# Editing a nanobody against a mealybug odorant-binding protein

Target, an odorant-binding protein from Pseudococcidae: MLALVAFLFVASCYAAPQEMGSHVYEAEGDCFDAFPSITRDYLEGLKKVKKLPENPTRDFKCFITCVGKKIEAMSANGEFDFDTLKEITVLITGGEATHDDAHKMVSNCFDVEHDDDCEKAWKYIECKIEELKPYKFSKGFCPTCHE

Starting nanobody (VHH, 126 residues): QVQLVESGGGLVQAGGSLRLSCAVSGRTSSLRALGWFRQAPGKEREFVAGISGTSGRTYVADSAKGRFTISRDNAKNSVYLQMDSLKPEDTALYYCAARGSGGFIFIFLQSKYDYWGQGTQVTVSS

Computed backbone of the complex, before any changes:
Amino acid sequence: MLALVAFLFVASCYAAPQEMGSHVYEAEGDCFDAFPSITRDYLEGLKKVKKLPENPTRDFKCFITCVGKKIEAMSANGEFDFDTLKEITVLITGGEATHDDAHKMVSNCFDVEHDDDCEKAWKYIECKIEELKPYKFSKGFCPTCHE
Amino acid sequence: QVQLVESGGGLVQAGGSLRLSCAVSGRTSSLRALGWFRQAPGKEREFVAGISGTSGRTYVADSAKGRFTISRDNAKNSVYLQMDSLKPEDTALYYCAARGSGGFIFIFLQSKYDYWGQGTQVTVSS
């Protein structure tokens, strides 16, 4: 539930550096043309209520995959980048997860398998939602941000 | 293993344009990213723009967005920074940098860059 929303929010919410927020926002912008049912208003709505769709469409899964590839969390060939996912995990917990904690969380979810990259990325996200449950996300998902 | 040499700096009037070049040599096939950083007198070095070595995707810092463009010519092993609408605040020593690791989401992160050029001075007069 929160893992994807935190993933999409991490750059705009984490106090420094602000360049990450702009970077992720641009990557999202480059994926809308391929998935016309996914709009900026729809995504910002999900970020505001901090919820994943309950029954995500394939377009939604593939939009997330498109973003993941543009930020190189996943390669063009559908391979996850472990170190990138680990550092993202530290950021999306607001630094509450240590690097060792993040390493364990990514390790637990890294070996999900699927022939379809969009389904594979979503399987990773589902696994990460379970791993992130012990971490408290305060109002706003950012310990160093207001509201 | 990787050498970076900047050129194209100089003195330019506000509102003017300048193109910086970075010649990249050595084991260039292993590079995940190349970037431009700058350091003004009395300030910390800051990210300006970066380009992925794998996808060619680019990112420009908010302070330069809309004015600066980064590009790469793989045949010439060169990276360029086109700077338009220059302001006196752009006056700085500009560095080319490269790295062998790290996903594109961290393109702005100075600590990820392993190879650095000596820098080229850009001075923007009013």

The site was mostly helical, with hydrophobic target residues such as M20, V24, I71 and I88 lying among acidic ones such as E26, D30, E72, D81 and E87. The nanobody's CDR3 covered the hydrophobic patch, while CDR1, CDR2 and nearby framework residues made largely polar contacts.

All structures and outcomes here came from prediction, and none was measured. Numbering is sequential along each chain, not by an antibody scheme. Each design was an edit to the parent, the best nanobody up to that point.

## Design 1: I105V

I105V, in CDR3, was predicted to weaken binding. I105 had rested against the target's M20, H23, V24, I71 and I88. Valine kept most of this, including the backbone hydrogen bond with I71, and added one to H23, but it no longer reached V24. The shorter side chain probably underfilled the hydrophobic patch, and I105 was kept.

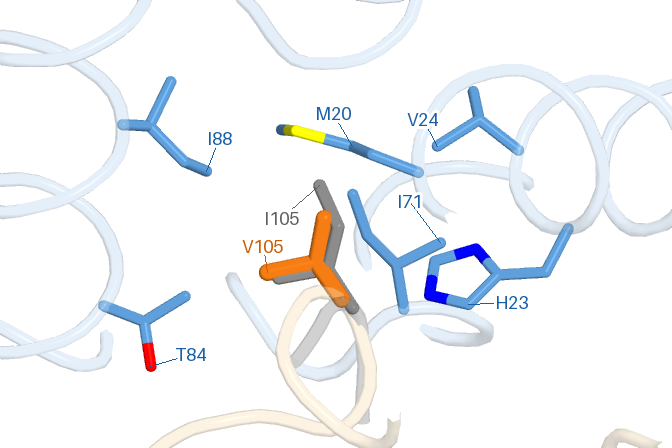
I105V near target M20, H23, V24, I71, T84 and I88, with the old side chain gray, the new one orange and target residues blue. Only one of the repeated predictions is pictured each time, with dashes for its possible hydrogen bonds; the text follows the consensus of the predictions, so the two can differ.

## Design 2: S55A

S55A, in CDR2, came out far behind in the prediction. Serine and alanine both only grazed the target's E72, and elsewhere the nanobody's Y59 lost its packing against target E19. These small changes do not explain so large a drop. The edit was discarded.

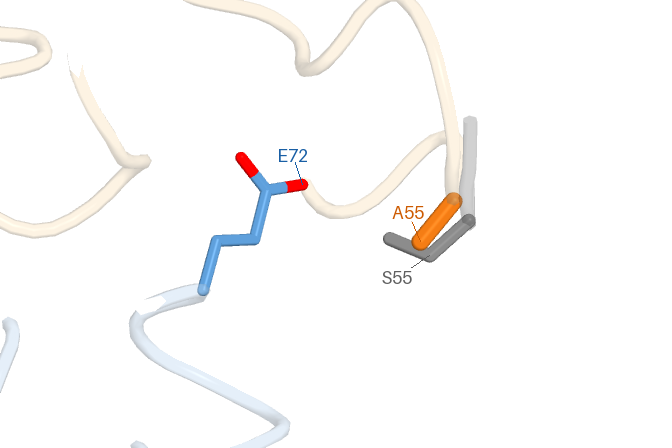
S55A beside target E72.

## Design 3: Y59I

Y59I, also in CDR2, was far inferior by the score. The tyrosine had lain along the target's E19, S22, H23 and E26 and hydrogen-bonded to the E19 backbone. With isoleucine, the nanobody could not be placed reliably. A short, branched side chain presumably could not replace the broad ring, so Y59 stayed.

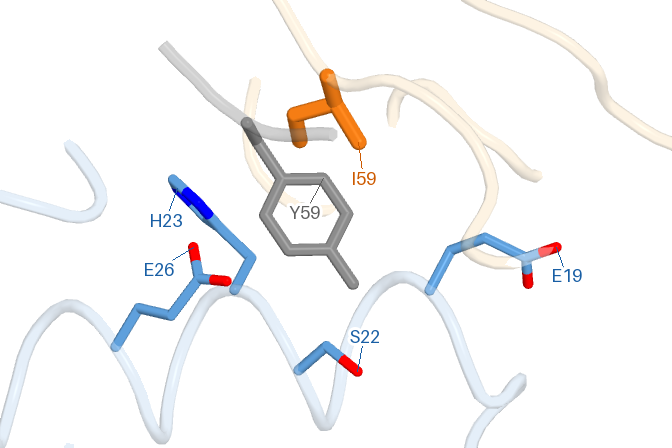
Y59I with target E19, S22, H23 and E26.

## Design 4: F104Y

F104Y, in CDR3, underperformed badly in silico. F104 had nestled against the target's H23, I71 and E72, with its backbone hydrogen-bonded to each. The variant had no dependable binding mode and was dropped. Tyrosine adds only a hydroxyl, which suggests little room or no polar partner at the ring's tip.

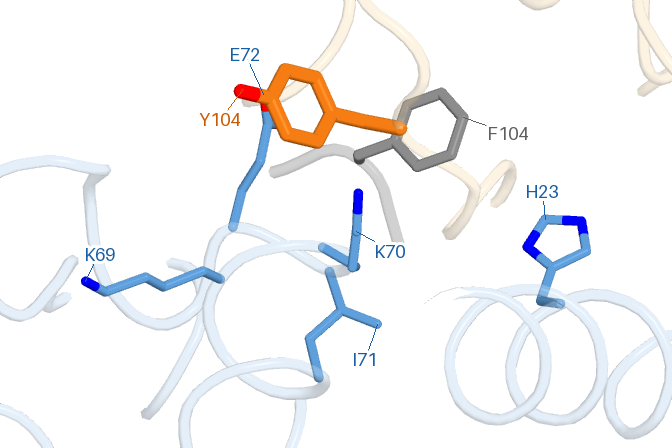
F104Y with target H23, K69, K70, I71 and E72.

## Design 5: S52D

S52D, in CDR2, was predicted to destabilize the complex severely. The serine had hydrogen-bonded to the target's E72, whereas the variant's position on the target was uncertain. Aspartate would replace a small donor with a negative charge beside a glutamate, a likely source of repulsion. S52 was retained.

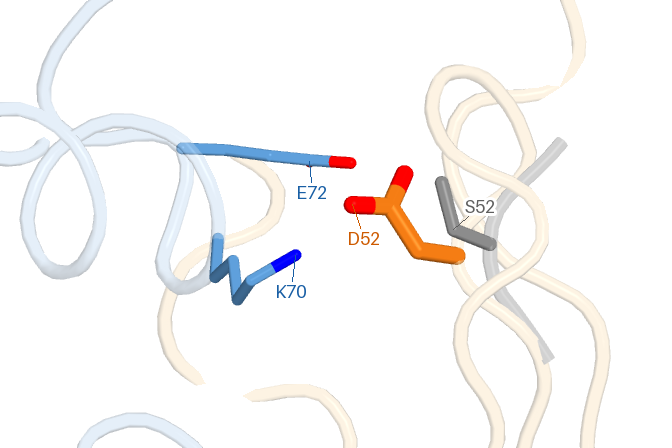
S52D laid onto the parent's pose, with target K70 and E72.

## Design 6: R57K

R57K, in CDR2, fell far behind the parent in the prediction and was not kept. Arginine had formed a salt bridge with the target's D30 and lain against K70 despite their like charges. Lysine preserved the bridge but lost the K70 contact, and the nanobody's Y59 came away from target S22. Charge alone seemed insufficient; arginine's longer reach and flat guanidinium group may have mattered too.

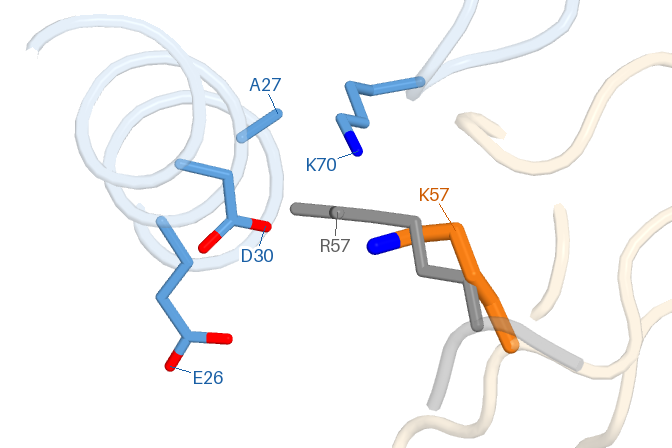
R57K with target E26, A27, D30 and K70.

## Design 7: F104T

F104T was predicted to weaken binding greatly, and F104 stayed. The ring's contacts with the target's H23, I71 and E72 gave way to an unreliable model of the complex. Threonine is much smaller and more polar. Together with the tyrosine result, this pointed to a close fit around a nonpolar ring.

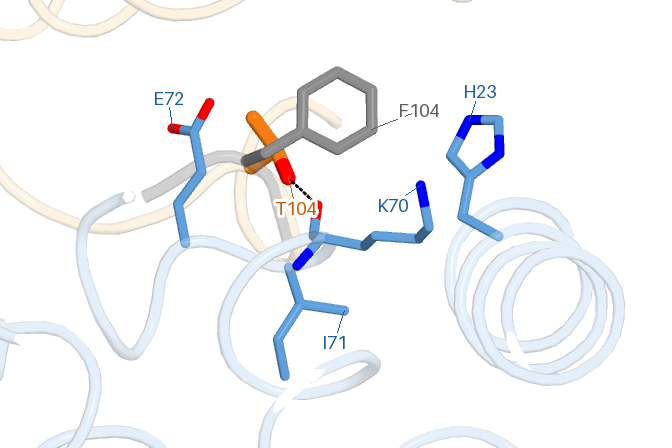
F104T with target H23, K70, I71 and E72.

## Design 8: S55R

S55R underperformed by a wide margin in silico and was discarded. Serine had made only marginal contact with the target's E72, and arginine left the docking uncertain. A positive charge might seem suited to E72, but the target's K69 and K70 were also nearby. Since alanine had fared poorly too, bulk and charge were not a complete explanation.

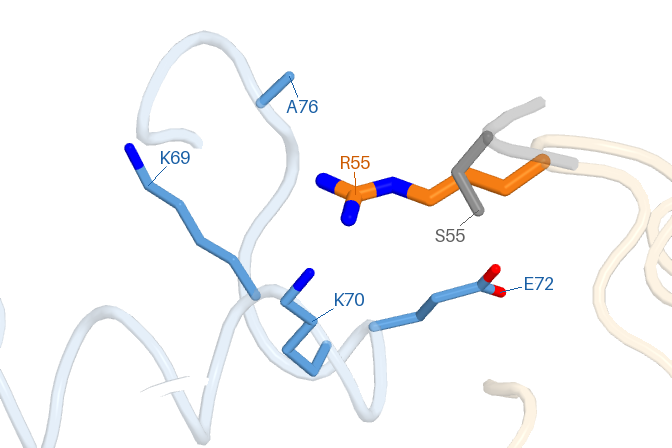
S55R with target K69, K70, E72 and A76.

## Design 9: G102F

G102F, in CDR3, was predicted to strengthen binding. Glycine had scarcely met the target's E72 and T84, whereas phenylalanine settled against D83 and E87. Although both are acidic, their side-chain carbons offer surface for a ring, and the gain probably came from covering this unused stretch of helix. This design became the parent.

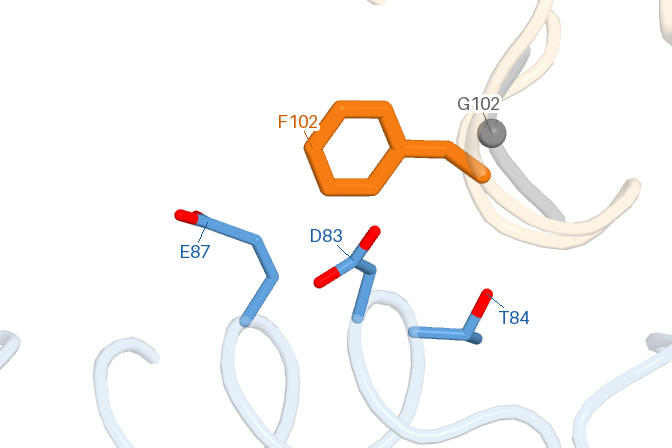
G102F with target D83, T84 and E87.

## Design 10: F108I

F108I, in CDR3, came out ahead in the prediction. In the parent, F108 had contacted the target's E19 and M20; isoleucine held both and also reached H23. Its neighbors shifted as well: I107 met target H23 and L109 met M20, while I105 left M20 and F106 left L91. The smaller hydrophobic side chain may have let the loop seat more snugly. G102F/F108I became the parent.

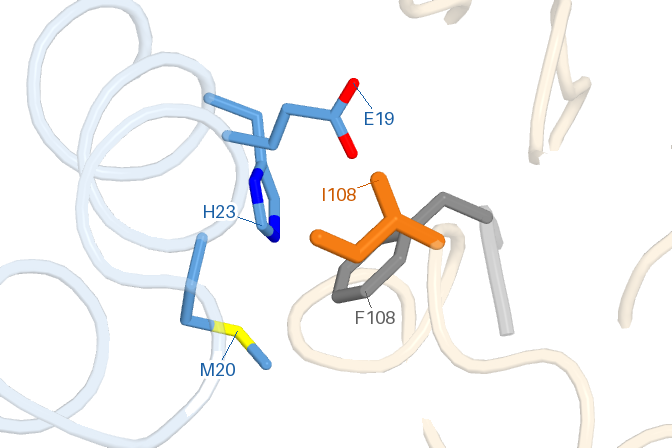
F108I with target E19, M20 and H23.

## Design 11: S52W

S52W was predicted to destabilize the complex sharply, so S52 remained. In place of the serine's hydrogen bond to target E72, no trustworthy interface emerged. Tryptophan was probably too large here. As with aspartate, the result suggested a need for a small, neutral donor.

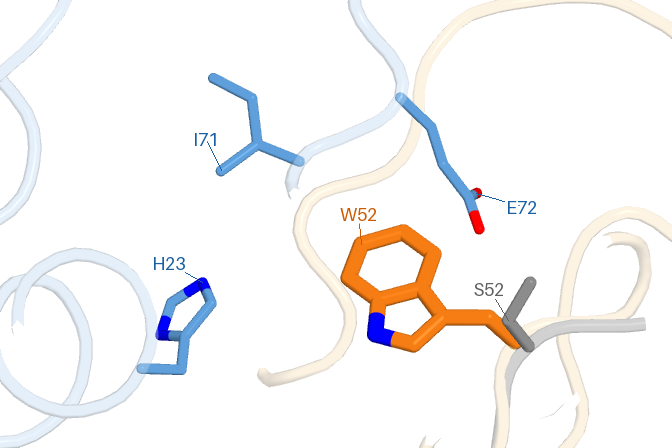
S52W laid onto the parent's pose, with target H23, I71 and E72.

## Design 12: I108R

I108R was much inferior by the score. Isoleucine had fitted against the target's E19, M20 and H23, but the arginine variant could not be docked with confidence. Even with E19 available as a partner, a long charged side chain seemed ill suited to a spot that had accepted phenylalanine and isoleucine. I108 was kept.

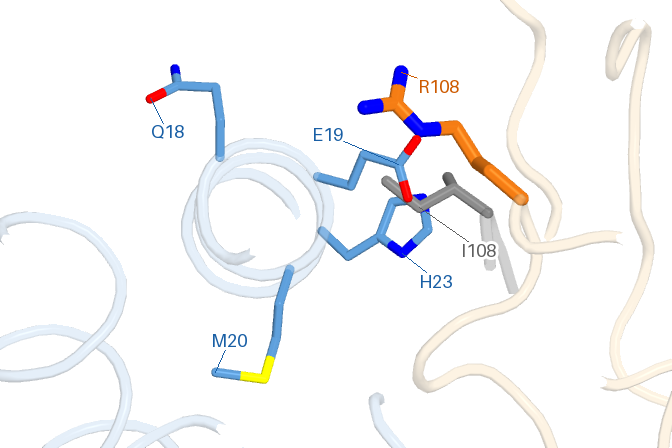
I108R with target Q18, E19, M20 and H23.

## Design 13: Y59I

Y59I, now on the G102F/F108I parent, came out far behind in the prediction and was dropped. Tyrosine had spanned the target's S22, H23 and E26, while isoleucine touched only H23. The nanobody's R57 also lost target A27 and K70, and its I107 lost H23. The ring therefore appeared to support contacts beyond its own.

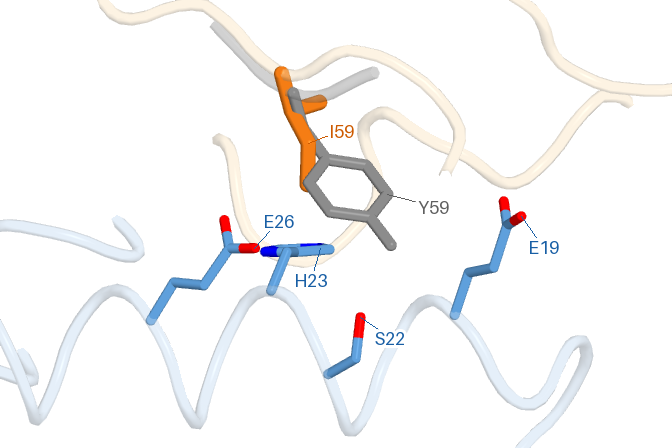
Y59I with target E19, S22, H23 and E26.

## Design 14: R57N

R57N underperformed in silico. Arginine had bridged to the target's D30 and leaned on A27 and K70; the short, neutral asparagine only brushed K70. In CDR3, a backbone hydrogen bond to target H23 passed from I105 to F104, and I108 lost H23. Lysine had kept the salt bridge yet suffered a larger drop against its own parent, so the bridge alone did not account for these results. R57 stayed.

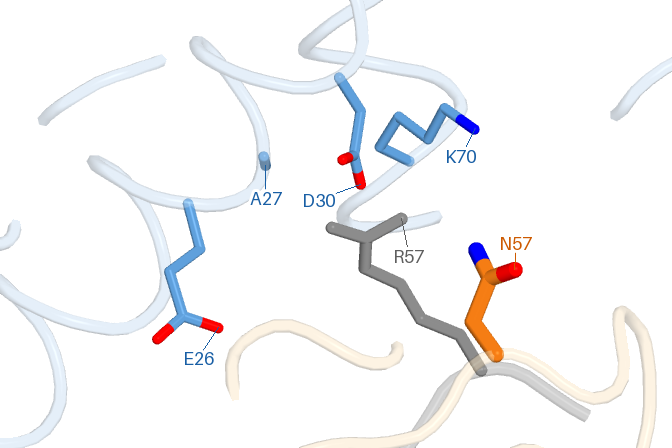
R57N with target E26, A27, D30 and K70.

## Design 15: S55A

S55A, repeated on the current parent, left predicted binding about the same. Here S55 had hydrogen-bonded to the target's E72. Alanine could not, but the nanobody's T54 gained a hydrogen bond to E72 and may have compensated. The contrast with design 2 suggested that this edit's cost depended on the rest of the nanobody. The parent was unchanged.

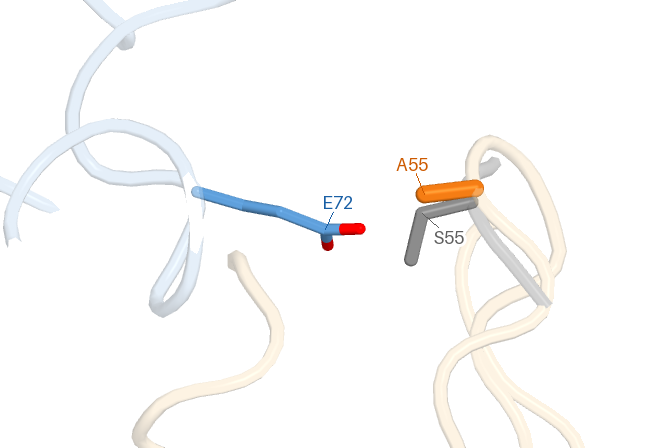
S55A next to target E72.

## Design 16: G103T

G103T, in CDR3, was predicted to weaken binding substantially. Threonine retained the glycine's backbone hydrogen bond to target T84, added hydrogen bonds to T84 and the E72 backbone, and pressed against E72 and D81. However, the nanobody's R32 in CDR1 lost its salt bridge to E72, and K112 in CDR3 lost its packing against target E87. The added side chain probably crowded an existing polar network, and G103 was retained.

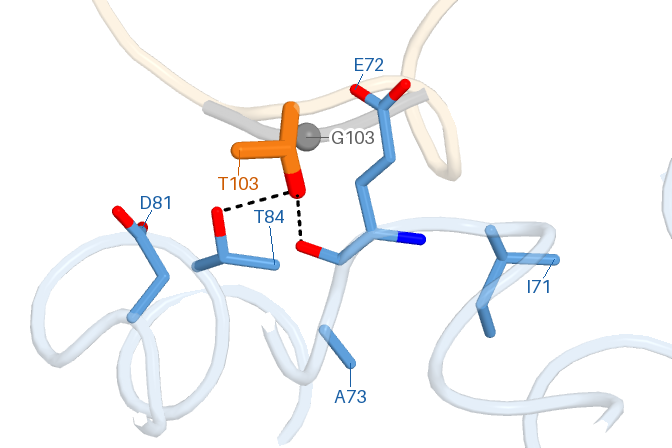
G103T with target I71, E72, A73, D81 and T84.

## Design 17: F106Y

F106Y, in CDR3, underperformed heavily in silico and was discarded. Phenylalanine had sat against the target's T84, E87 and I88. Tyrosine hydrogen-bonded to E87 and reached L91 but left T84 and I88. The nanobody's F104 gained a backbone hydrogen bond to target H23, yet the R32–E72 salt bridge and the G103–T84 and F104–I71 backbone bonds (nanobody residue first) disappeared. Accommodating the hydroxyl seemed to pull the loop out of register.

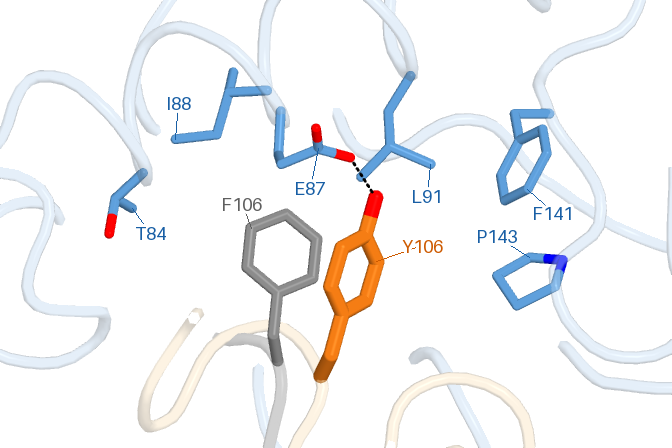
F106Y with target T84, E87, I88, L91, F141 and P143.

## The best design and what the target wants

The best design was G102F/F108I, which was far superior to the start by the score and had a confidently predicted interface.

Final sequence: QVQLVESGGGLVQAGGSLRLSCAVSGRTSSLRALGWFRQAPGKEREFVAGISGTSGRTYVADSAKGRFTISRDNAKNSVYLQMDSLKPEDTALYYCAARGSFGFIFIILQSKYDYWGQGTQVTVSS

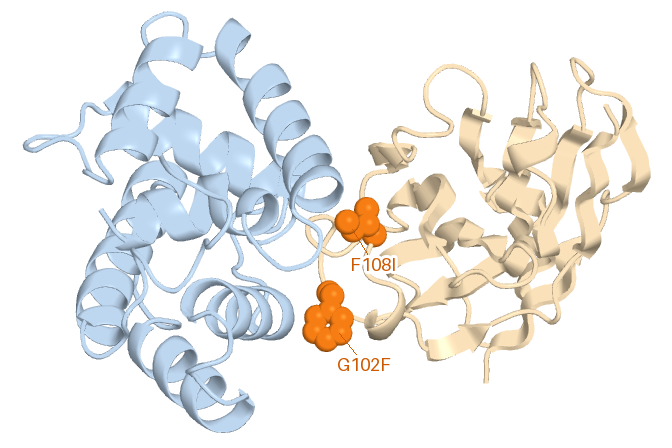
The final complex, with the target pale blue, the nanobody pale orange and the side chains that differ from the start as orange spheres.

The predictions favored a hydrophobic CDR3 shaped closely to the target. They preferred phenylalanine at 102 against target D83 and E87, glycine at 103 beside T84, and phenylalanine at 104 and 106 against the surface formed by H23, I71, T84 and I88. Isoleucine suited 105, where it reached V24, and 108, over E19, M20 and H23. Backbone hydrogen bonds from this loop to I71 and T84 appeared worth preserving.

Around that core, the predictions favored a small donor at 52 facing target E72, arginine at 57 reaching D30 and K70, and tyrosine at 59 along S22, H23 and E26. Serine was the safest choice at 55. The nanobody's R32, K65 and K112 formed salt bridges with the acidic rim but were never edited.

The predictions disfavored hydroxyls on the rings at 104 and 106, smaller side chains at 59, 104 and 105, acid or bulk at 52, threonine at 103, and arginine at 55 or 108. New hydrogen bonds did not pay off when existing packing or salt bridges were lost with them.